Nanobody designs against a GIY-YIG nuclease family protein

Target, a GIY-YIG nuclease family protein from the Patescibacteria group (possibly one domain of it): MKYTVYVVRNRERNKIYIGYTSNLIKRLARHNKELPGKKSSFTSKMNGHWEVAYSEDHSTIEEAMAREKYLKSYRGRAFIKKIIGQ

Starting nanobody, numbered sequentially along the chain: QVQLVESGGGLVQAGGSLRLSCAASGYTDGIWFMGWFRQAPGKEREGVAAMILTIDRPLYADSVKGRFTISRDKGKNTVYLQMDSLKPEDTATYYCAAKLSDGRSGDGLQWGQGTQVTVSS

Predicted starting complex, target first:
Amino acid sequence: MKYTVYVVRNRERNKIYIGYTSNLIKRLARHNKELPGKKSSFTSKMNGHWEVAYSEDHSTIEEAMAREKYLKSYRGRAFIKKIIGQ
Amino acid sequence: QVQLVESGGGLVQAGGSLRLSCAASGYTDGIWFMGWFRQAPGKEREGVAAMILTIDRPLYADSVKGRFTISRDKGKNTVYLQMDSLKPEDTATYYCAAKLSDGRSGDGLQWGQGTQVTVSS
């Protein structure tokens, strides 16, 4: 079973969201406004311009969860900014 | 508004190959995801393969890994699906789909009309 940790960004708001999934194609097929974090329309109020900026695979859900937690930390977000050019 | 046109479907014997193409036209700026979904009669539409265009990353369903290859033509909004070692279970209508980052466009995937792939034993 493969688990993917992914980063989406909103270019207009200069914001990122970090999540994980076992089925990235299905996750990305959902409406843009449902991708970042919550299933509600929260992010759709930010003009809905969310796109994937980074992803990586892990073999277990525990690894994916730990990596997501790290990427949400101060150091993890600094890593993300470097690799996506922010 | 974007239009997606699929081509390359057909009838092929098991073990054979097909190559699908999908070309996007119209307002194509901001397409960040293009890929292929399929639907057999009486079944739900399922993702097959996709390209995250912003990071040039291919994605595959487990059922097609190692048999299908998605690629794109750089400088064009066109993706290709090379389907090798085809099985009768791959029989379906194949739909191209795209997502745009420009918001407000009605907001789900944009779909093509579909192309039939039939794999006989």

All structures and binding outcomes here were predicted by computer, and none was measured.

Design 1 made the mutation Ser105Leu in the nanobody's CDR3, where the serine had no stable contact with the target. The calculation had no real preference between the two, so the starting sequence remained the incumbent, the best design so far. The leucine found no lasting partner either, which probably explained the tie, although the binder's Ser101 gained a backbone hydrogen bond with target Trp50.

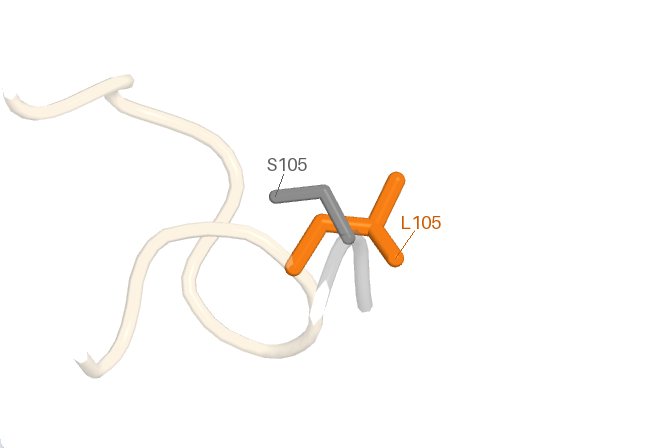
Ser105Leu, with the old side chain in gray and the new one in orange; target residues, blue in the close-ups, are too distant to be drawn here. The close-ups each come from a single predicted structure, whose polar contacts are dashed; some don't hold up in repeat predictions, and the text doesn't count them.

Design 2 combined Thr54Asn in CDR2 with Asp102Gly, Gly103Ser and Ser105Leu in CDR3. Thr54 had lain against target Glu51 and hydrogen-bonded to the backbone of Val52. The backbone of Asp102 had bonded to target His49, Gly103 had grazed Gly48 and His49, and Ser105 had been free. The calculation favored this design, and all four mutations were carried forward. Asn54 kept the Val52 bond, while Gly102 and Ser103 only brushed the target. Leu105 now nestled against target Val8, Thr43 and Trp50. Since leucine had made no difference alone, the neighboring changes may have let the loop deliver it to this largely nonpolar patch, but no single mutation could be credited.

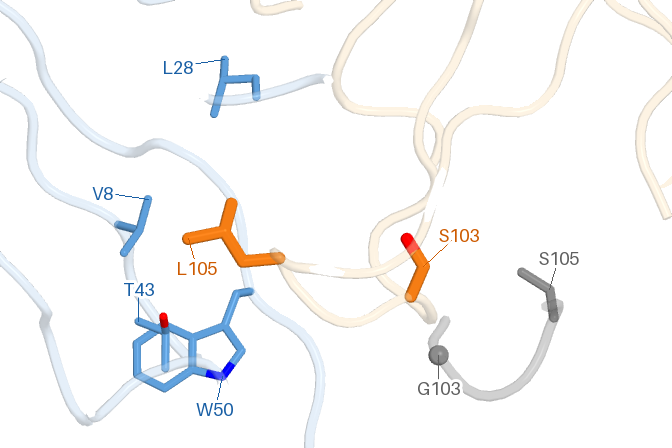
Ser105Leu and Gly103Ser, with the old binder laid onto the new pose, beside target Val8, Leu28, Thr43 and Trp50.

Design 3 tried Arg57Thr in CDR2. The arginine had formed a salt bridge with target Asp57 and had both touched and hydrogen-bonded to Ser55. The mutation was disfavored, and the incumbent stood. No reliable placement on the target emerged. Threonine is short and uncharged, so it presumably could not replace the arginine's reach or its pairing with the aspartate.

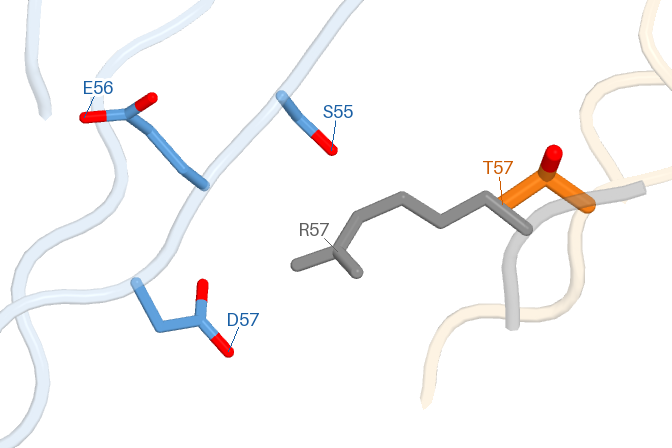
Arg57Thr beside target Ser55, Glu56 and Asp57.

Design 4 introduced Leu109Phe in CDR3, where the leucine had rested on Ala29 in a target helix. Phenylalanine was favored by the calculation, and this design became the incumbent. The new residue kept Ala29, extended to target Asn32 and Glu34, and bonded to Glu34 through its backbone. The binder's Lys99 also shifted its hydrogen bond from target Leu28 to Asn32. Alanine's small side chain leaves room on a helix surface, and a flat ring probably covered that spot better than leucine had.

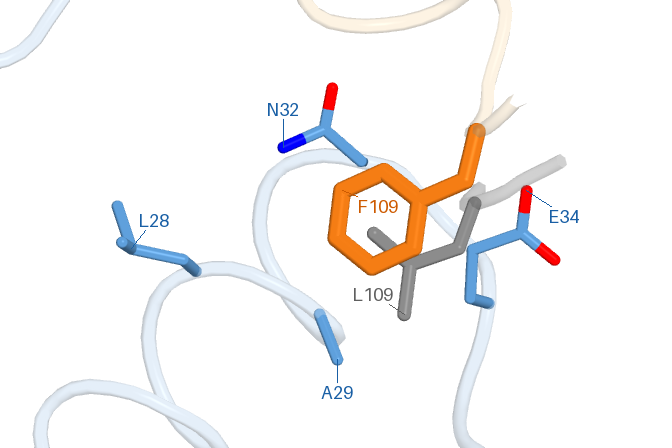
Leu109Phe beside target Leu28, Ala29, Asn32 and Glu34.

Design 5 carried Ser101Gly, removing a CDR3 side chain from a position that had hydrogen-bonded to target Glu51. The calculation disfavored it, and serine stayed. Glycine made only glancing contact with target His49, and other contacts fell away, including the backbone bond from binder Gly102 to His49 and the contact of Leu105 with target His31. Losing the hydroxyl and placing two glycines in a row may have loosened the loop.

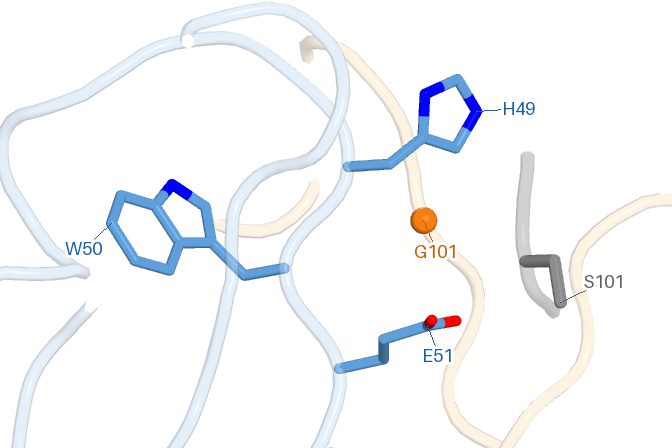
Ser101Gly beside target His49, Trp50 and Glu51.

Design 6 changed the next residue with Gly102Ala. In the incumbent, the glycine's backbone had been hydrogen-bonded to target His49. Alanine was disfavored and was not kept. It made the same bond, so the contacts did not explain the result. This part of the loop may have benefited from glycine's backbone freedom.

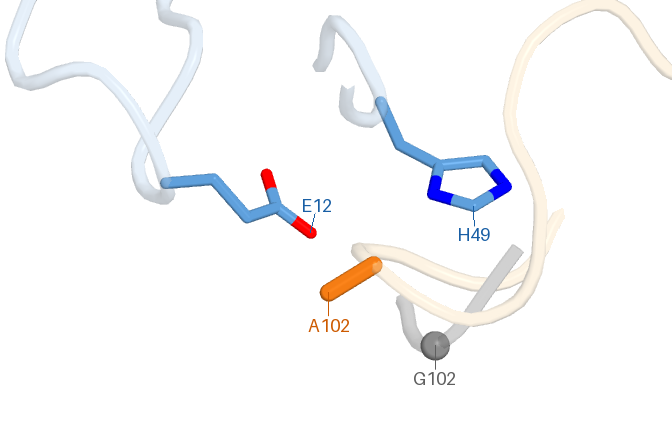
Gly102Ala beside target Glu12 and His49.

Design 7 grouped Phe33Leu in CDR1, Arg57Leu in CDR2, and Ser103Thr and Phe109Asn in CDR3. On the target, Phe33 had leaned on Leu28, Arg57 had held Ser55 and Asp57, Ser103 had skimmed His49, and Phe109 had covered Ala29, Asn32 and Glu34. The calculation strongly disfavored the set, leaving the incumbent in place. The complex could not be modelled with confidence. Giving up a salt bridge and two aromatic rings together was a plausible cause, though their shares could not be separated.

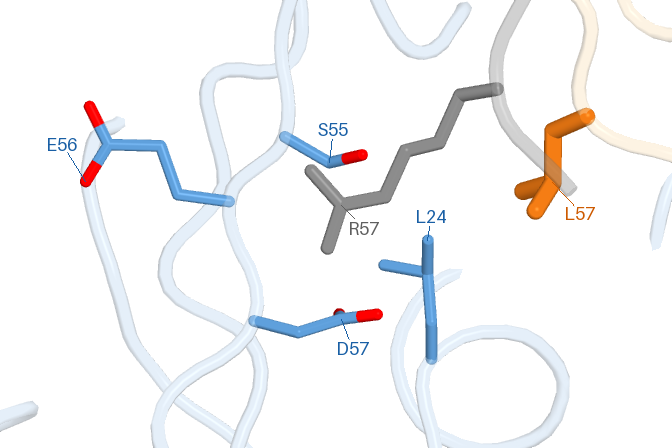
Arg57Leu beside target Leu24, Ser55, Glu56 and Asp57.

Design 8 tested Phe109Val alone, replacing the ring that had lain across target Ala29, Asn32 and Glu34. It was heavily disfavored and was dropped. The prediction gave no dependable binding arrangement. Valine is hydrophobic but shorter than either leucine or phenylalanine, which suggested that this position needed enough length to reach the helix.

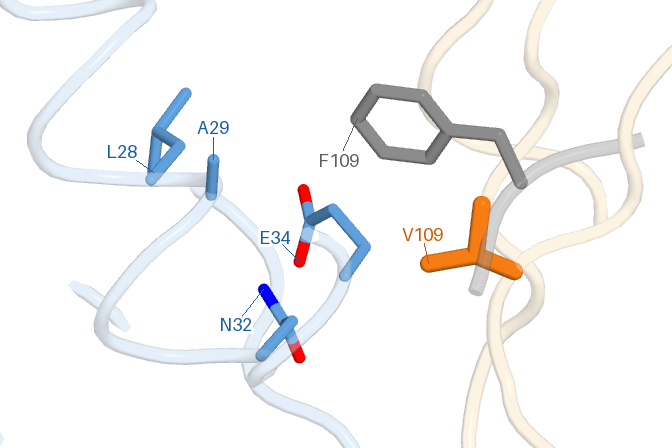
Phe109Val beside target Leu28, Ala29, Asn32 and Glu34.

Design 9 brought together Ile55Val and Arg57Gly in CDR2 with Gly106Asp and Gly108Asn in CDR3. Ile55 had sat against Ala53 and Tyr54 on a target strand, with Arg57 engaging Ser55 and Asp57 further along. Gly106 had lightly touched target Lys33, and Gly108 had done the same at Asn32 and Glu34. This combination fell far behind the incumbent in the calculation and was discarded. Its position on the target was uncertain. The missing arginine was a likely contributor, given design 3, but the trimmed isoleucine and the replaced glycines could also have mattered.

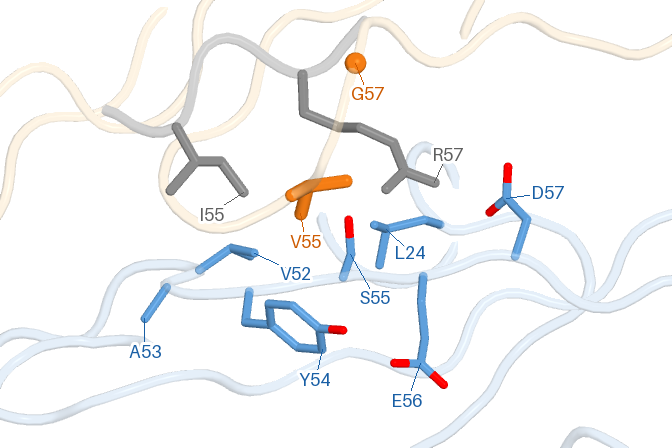
Ile55Val and Arg57Gly, with the variant laid onto the earlier design's pose, along target residues Val52 to Asp57 and near Leu24.

Design 10 made the mutation Lys99Ile in CDR3. The lysine had lain against target Asn32 and hydrogen-bonded to it. The calculation favored isoleucine, making this the new incumbent. Ile99 settled against target Trp50, and the binder's Arg104 gained a salt bridge with target Glu12. A compact nonpolar side chain probably suited the tryptophan's ring system better than a flexible charged one, and the new salt bridge hinted that the loop had adjusted around it.

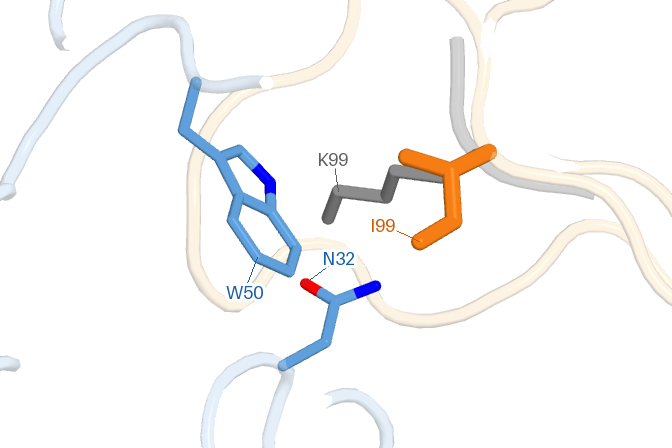
Lys99Ile beside target Asn32 and Trp50.

Design 11 enlarged a ring with Phe109Trp. In the new incumbent, the phenylalanine's packing had narrowed to target Ala29. Tryptophan was strongly disfavored, so phenylalanine was retained. The larger ring reached Asn32 and Glu34 as well as Ala29, and the CDR3 contacts around target His49 were rearranged. However, binder Phe37 lost Ala29 and Ile99 lost Trp50. The extra bulk seemed to win contacts for itself by displacing its neighbors.

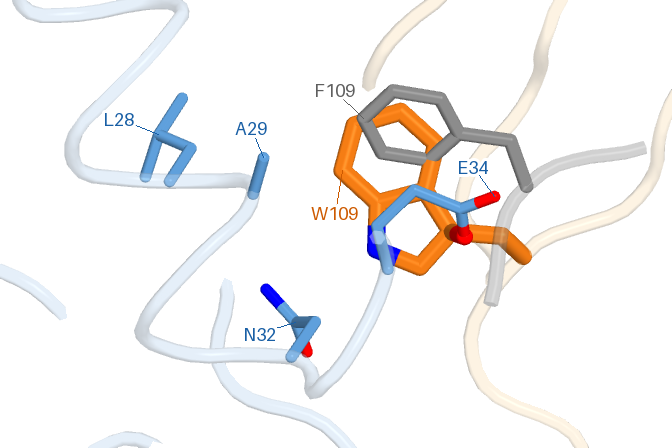
Phe109Trp beside target Leu28, Ala29, Asn32 and Glu34.

Design 12 combined Arg57Lys, Ile99Leu, Gly108Val and Phe109Tyr. Arg57 had bonded to target Ser55 and Asp57, Ile99 had met Trp50, Gly108 had grazed Asn32, and Phe109 had rested on Ala29. The calculation disfavored the design by a wide margin, and none of its mutations was adopted. No trustworthy model of the complex resulted. Three of the swaps were conservative, but lysine has fewer hydrogen-bond donors than arginine, leucine branches differently from isoleucine, and tyrosine adds a hydroxyl. Any of these differences, or the added bulk at position 108, could have been responsible.

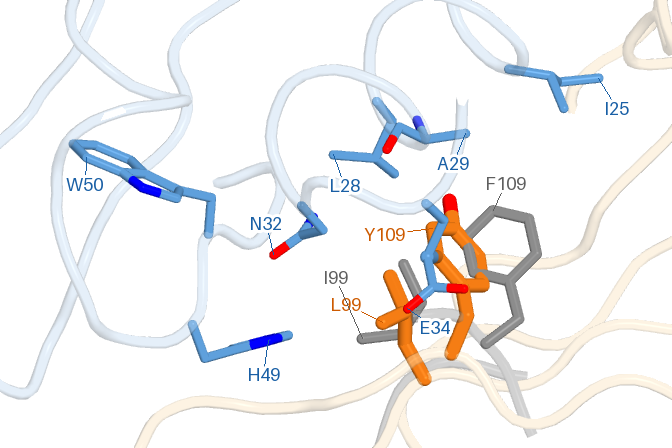
Phe109Tyr and Ile99Leu among target residues including Leu28, Ala29, Asn32 and Trp50.

Design 13 used Ile99Ala to shorten the side chain that had packed against target Trp50. The calculation disfavored the change, and isoleucine remained. Alanine had no lasting target contact, and binder Arg104 lost both its salt bridge to Glu12 and its contact with Gly48. Together with the lysine result, this suggested that position 99 needed nonpolar bulk, which also helped to position the rest of the loop.

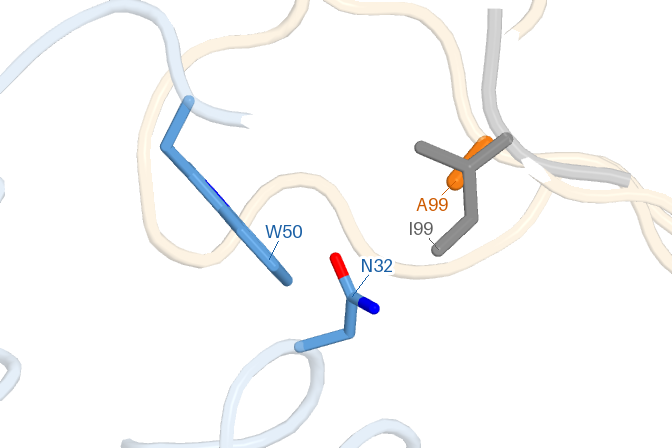
Ile99Ala beside target Asn32 and Trp50.

Design 14 carried Phe109Gly, deleting the side chain that had covered target Ala29. This was sharply disfavored, and the incumbent was unchanged. Glycine did not engage the target, Ile99 came away from Trp50, and Arg104 let go of Glu12 and Gly48. The phenylalanine therefore appeared to support CDR3 as a whole. Its size seemed to fit a narrow window, with glycine and valine too small, leucine workable and tryptophan too large.

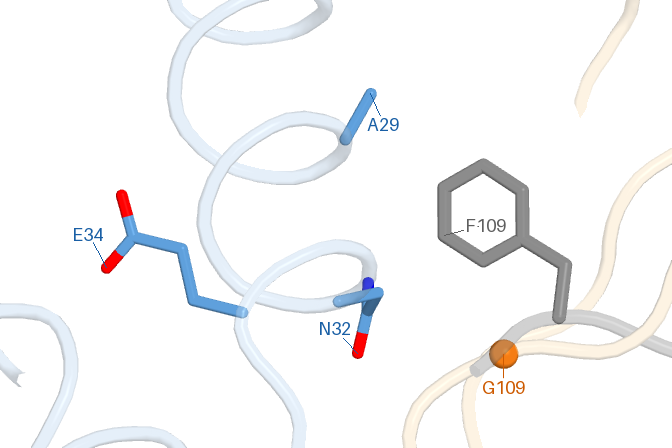
Phe109Gly beside target Ala29, Asn32 and Glu34.

Design 15 tried Leu100Ser, at a CDR3 position that had made no consistent target contact. The calculation was essentially indifferent, and the incumbent kept its leucine. Serine also stayed clear of the target. This side chain probably faced away from the interface, which would explain why it tolerated a change of size and polarity while its neighbors were sensitive.

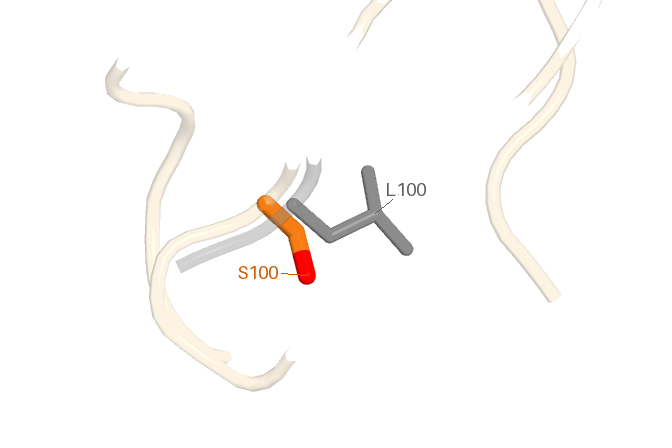
Leu100Ser, with no target residue near enough to be drawn.

Design 16 made the mutation Trp32Asn in CDR1. The tryptophan had spread over target Trp50, Glu51 and Val52 and hydrogen-bonded to the backbone of Trp50. Asparagine was strongly disfavored by the calculation and was set aside. It preserved the hydrogen bond but packed only against Glu51, and the nanobody shifted on the target. Some new contacts formed, but binder Phe37 lost Ala29, Gly102 lost its bond to His49, and Arg104 lost Glu12. The hydrogen bond alone was apparently insufficient without the broad ring to seat the binder.

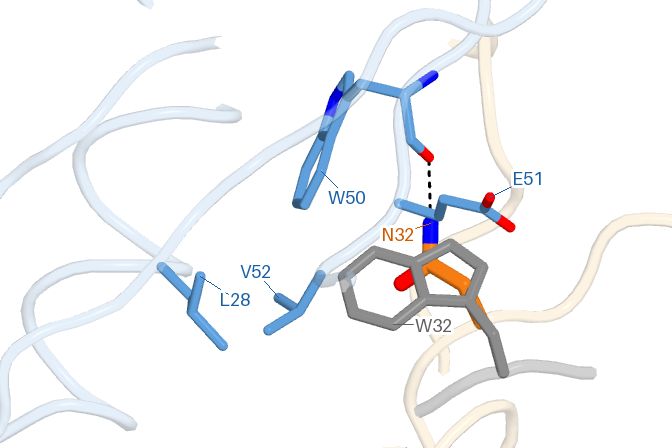
Trp32Asn beside target Leu28, Trp50, Glu51 and Val52.

Design 17 joined Trp32Arg in CDR1 to Leu105Ser, Gly106Asp and Phe109Leu in CDR3. Trp32 had covered target residues Trp50 to Val52, while Leu105 had packed against Phe42 and Thr43 and shared a backbone hydrogen bond with Gly48. Gly106 had brushed target Asn32, and Phe109 had sat on Ala29. The calculation came down heavily against this design, so the incumbent held. No convincing bound arrangement was found. Designs 4 and 16 pointed to the loss of the two rings as a likely factor, though no mutation's effect was isolated here.

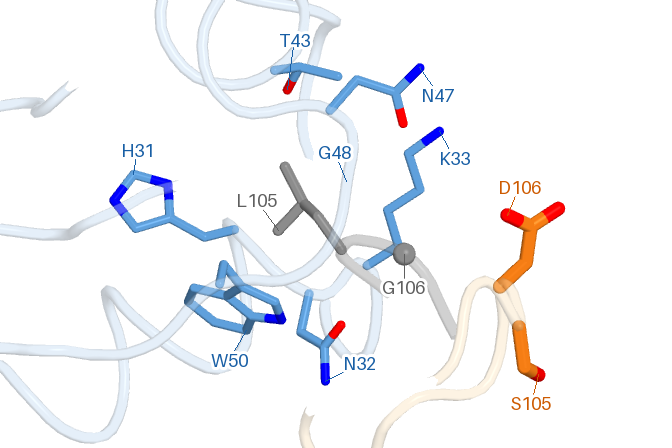
Leu105Ser and Gly106Asp, with the variant laid onto the earlier design's pose, near target residues including His31, Asn32, Thr43, Gly48 and Trp50.

The best design overall was design 10, which carried Thr54Asn, Lys99Ile, Asp102Gly, Gly103Ser, Ser105Leu and Leu109Phe. The calculation favored it greatly over the starting nanobody, although its predicted interface was only moderately confident.

Final nanobody: QVQLVESGGGLVQAGGSLRLSCAASGYTDGIWFMGWFRQAPGKEREGVAAMILNIDRPLYADSVKGRFTISRDKGKNTVYLQMDSLKPEDTATYYCAAILSGSRLGDGFQWGQGTQVTVSS

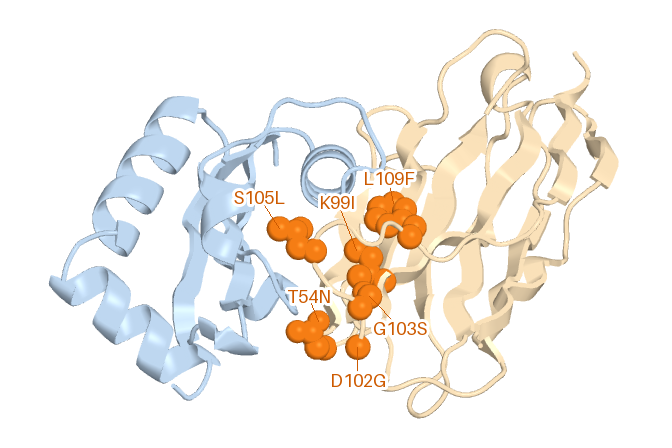
The whole final complex, with the target in pale blue, the binder in pale orange and the side chains that differ from the start as orange spheres.

The predictions favored a binder that covered the target's helix around Ile25 to Ala29, and the strand beginning at Trp50, with well-fitted nonpolar side chains. Single mutations supported a broad aromatic ring at binder position 32 over target Trp50 to Val52, isoleucine at 99 against Trp50, and phenylalanine at 109 over Ala29. Binder Phe33, Phe37, Ala50 and Leu59 completed the modelled cover of the helix, Ile52 and Ile55 lined the strand, and Leu105 reached target Phe42 and Thr43, though their individual contributions were not established.

Around this core, the predictions favored a long, positively charged arginine at binder position 57 for target Ser55 and Asp57, along with serine at 101 and glycine at 102 beside target His49. The final model also paired binder Arg104 with target Glu12 and bonded Asn54 to the backbone of target Val52. Position 100 accepted either leucine or serine. The changes to avoid, by these predictions, were shrinking the side chains at 32, 99 or 109, enlarging 109 to tryptophan, giving up Arg57, removing the serine at 101, and adding even a methyl group at 102.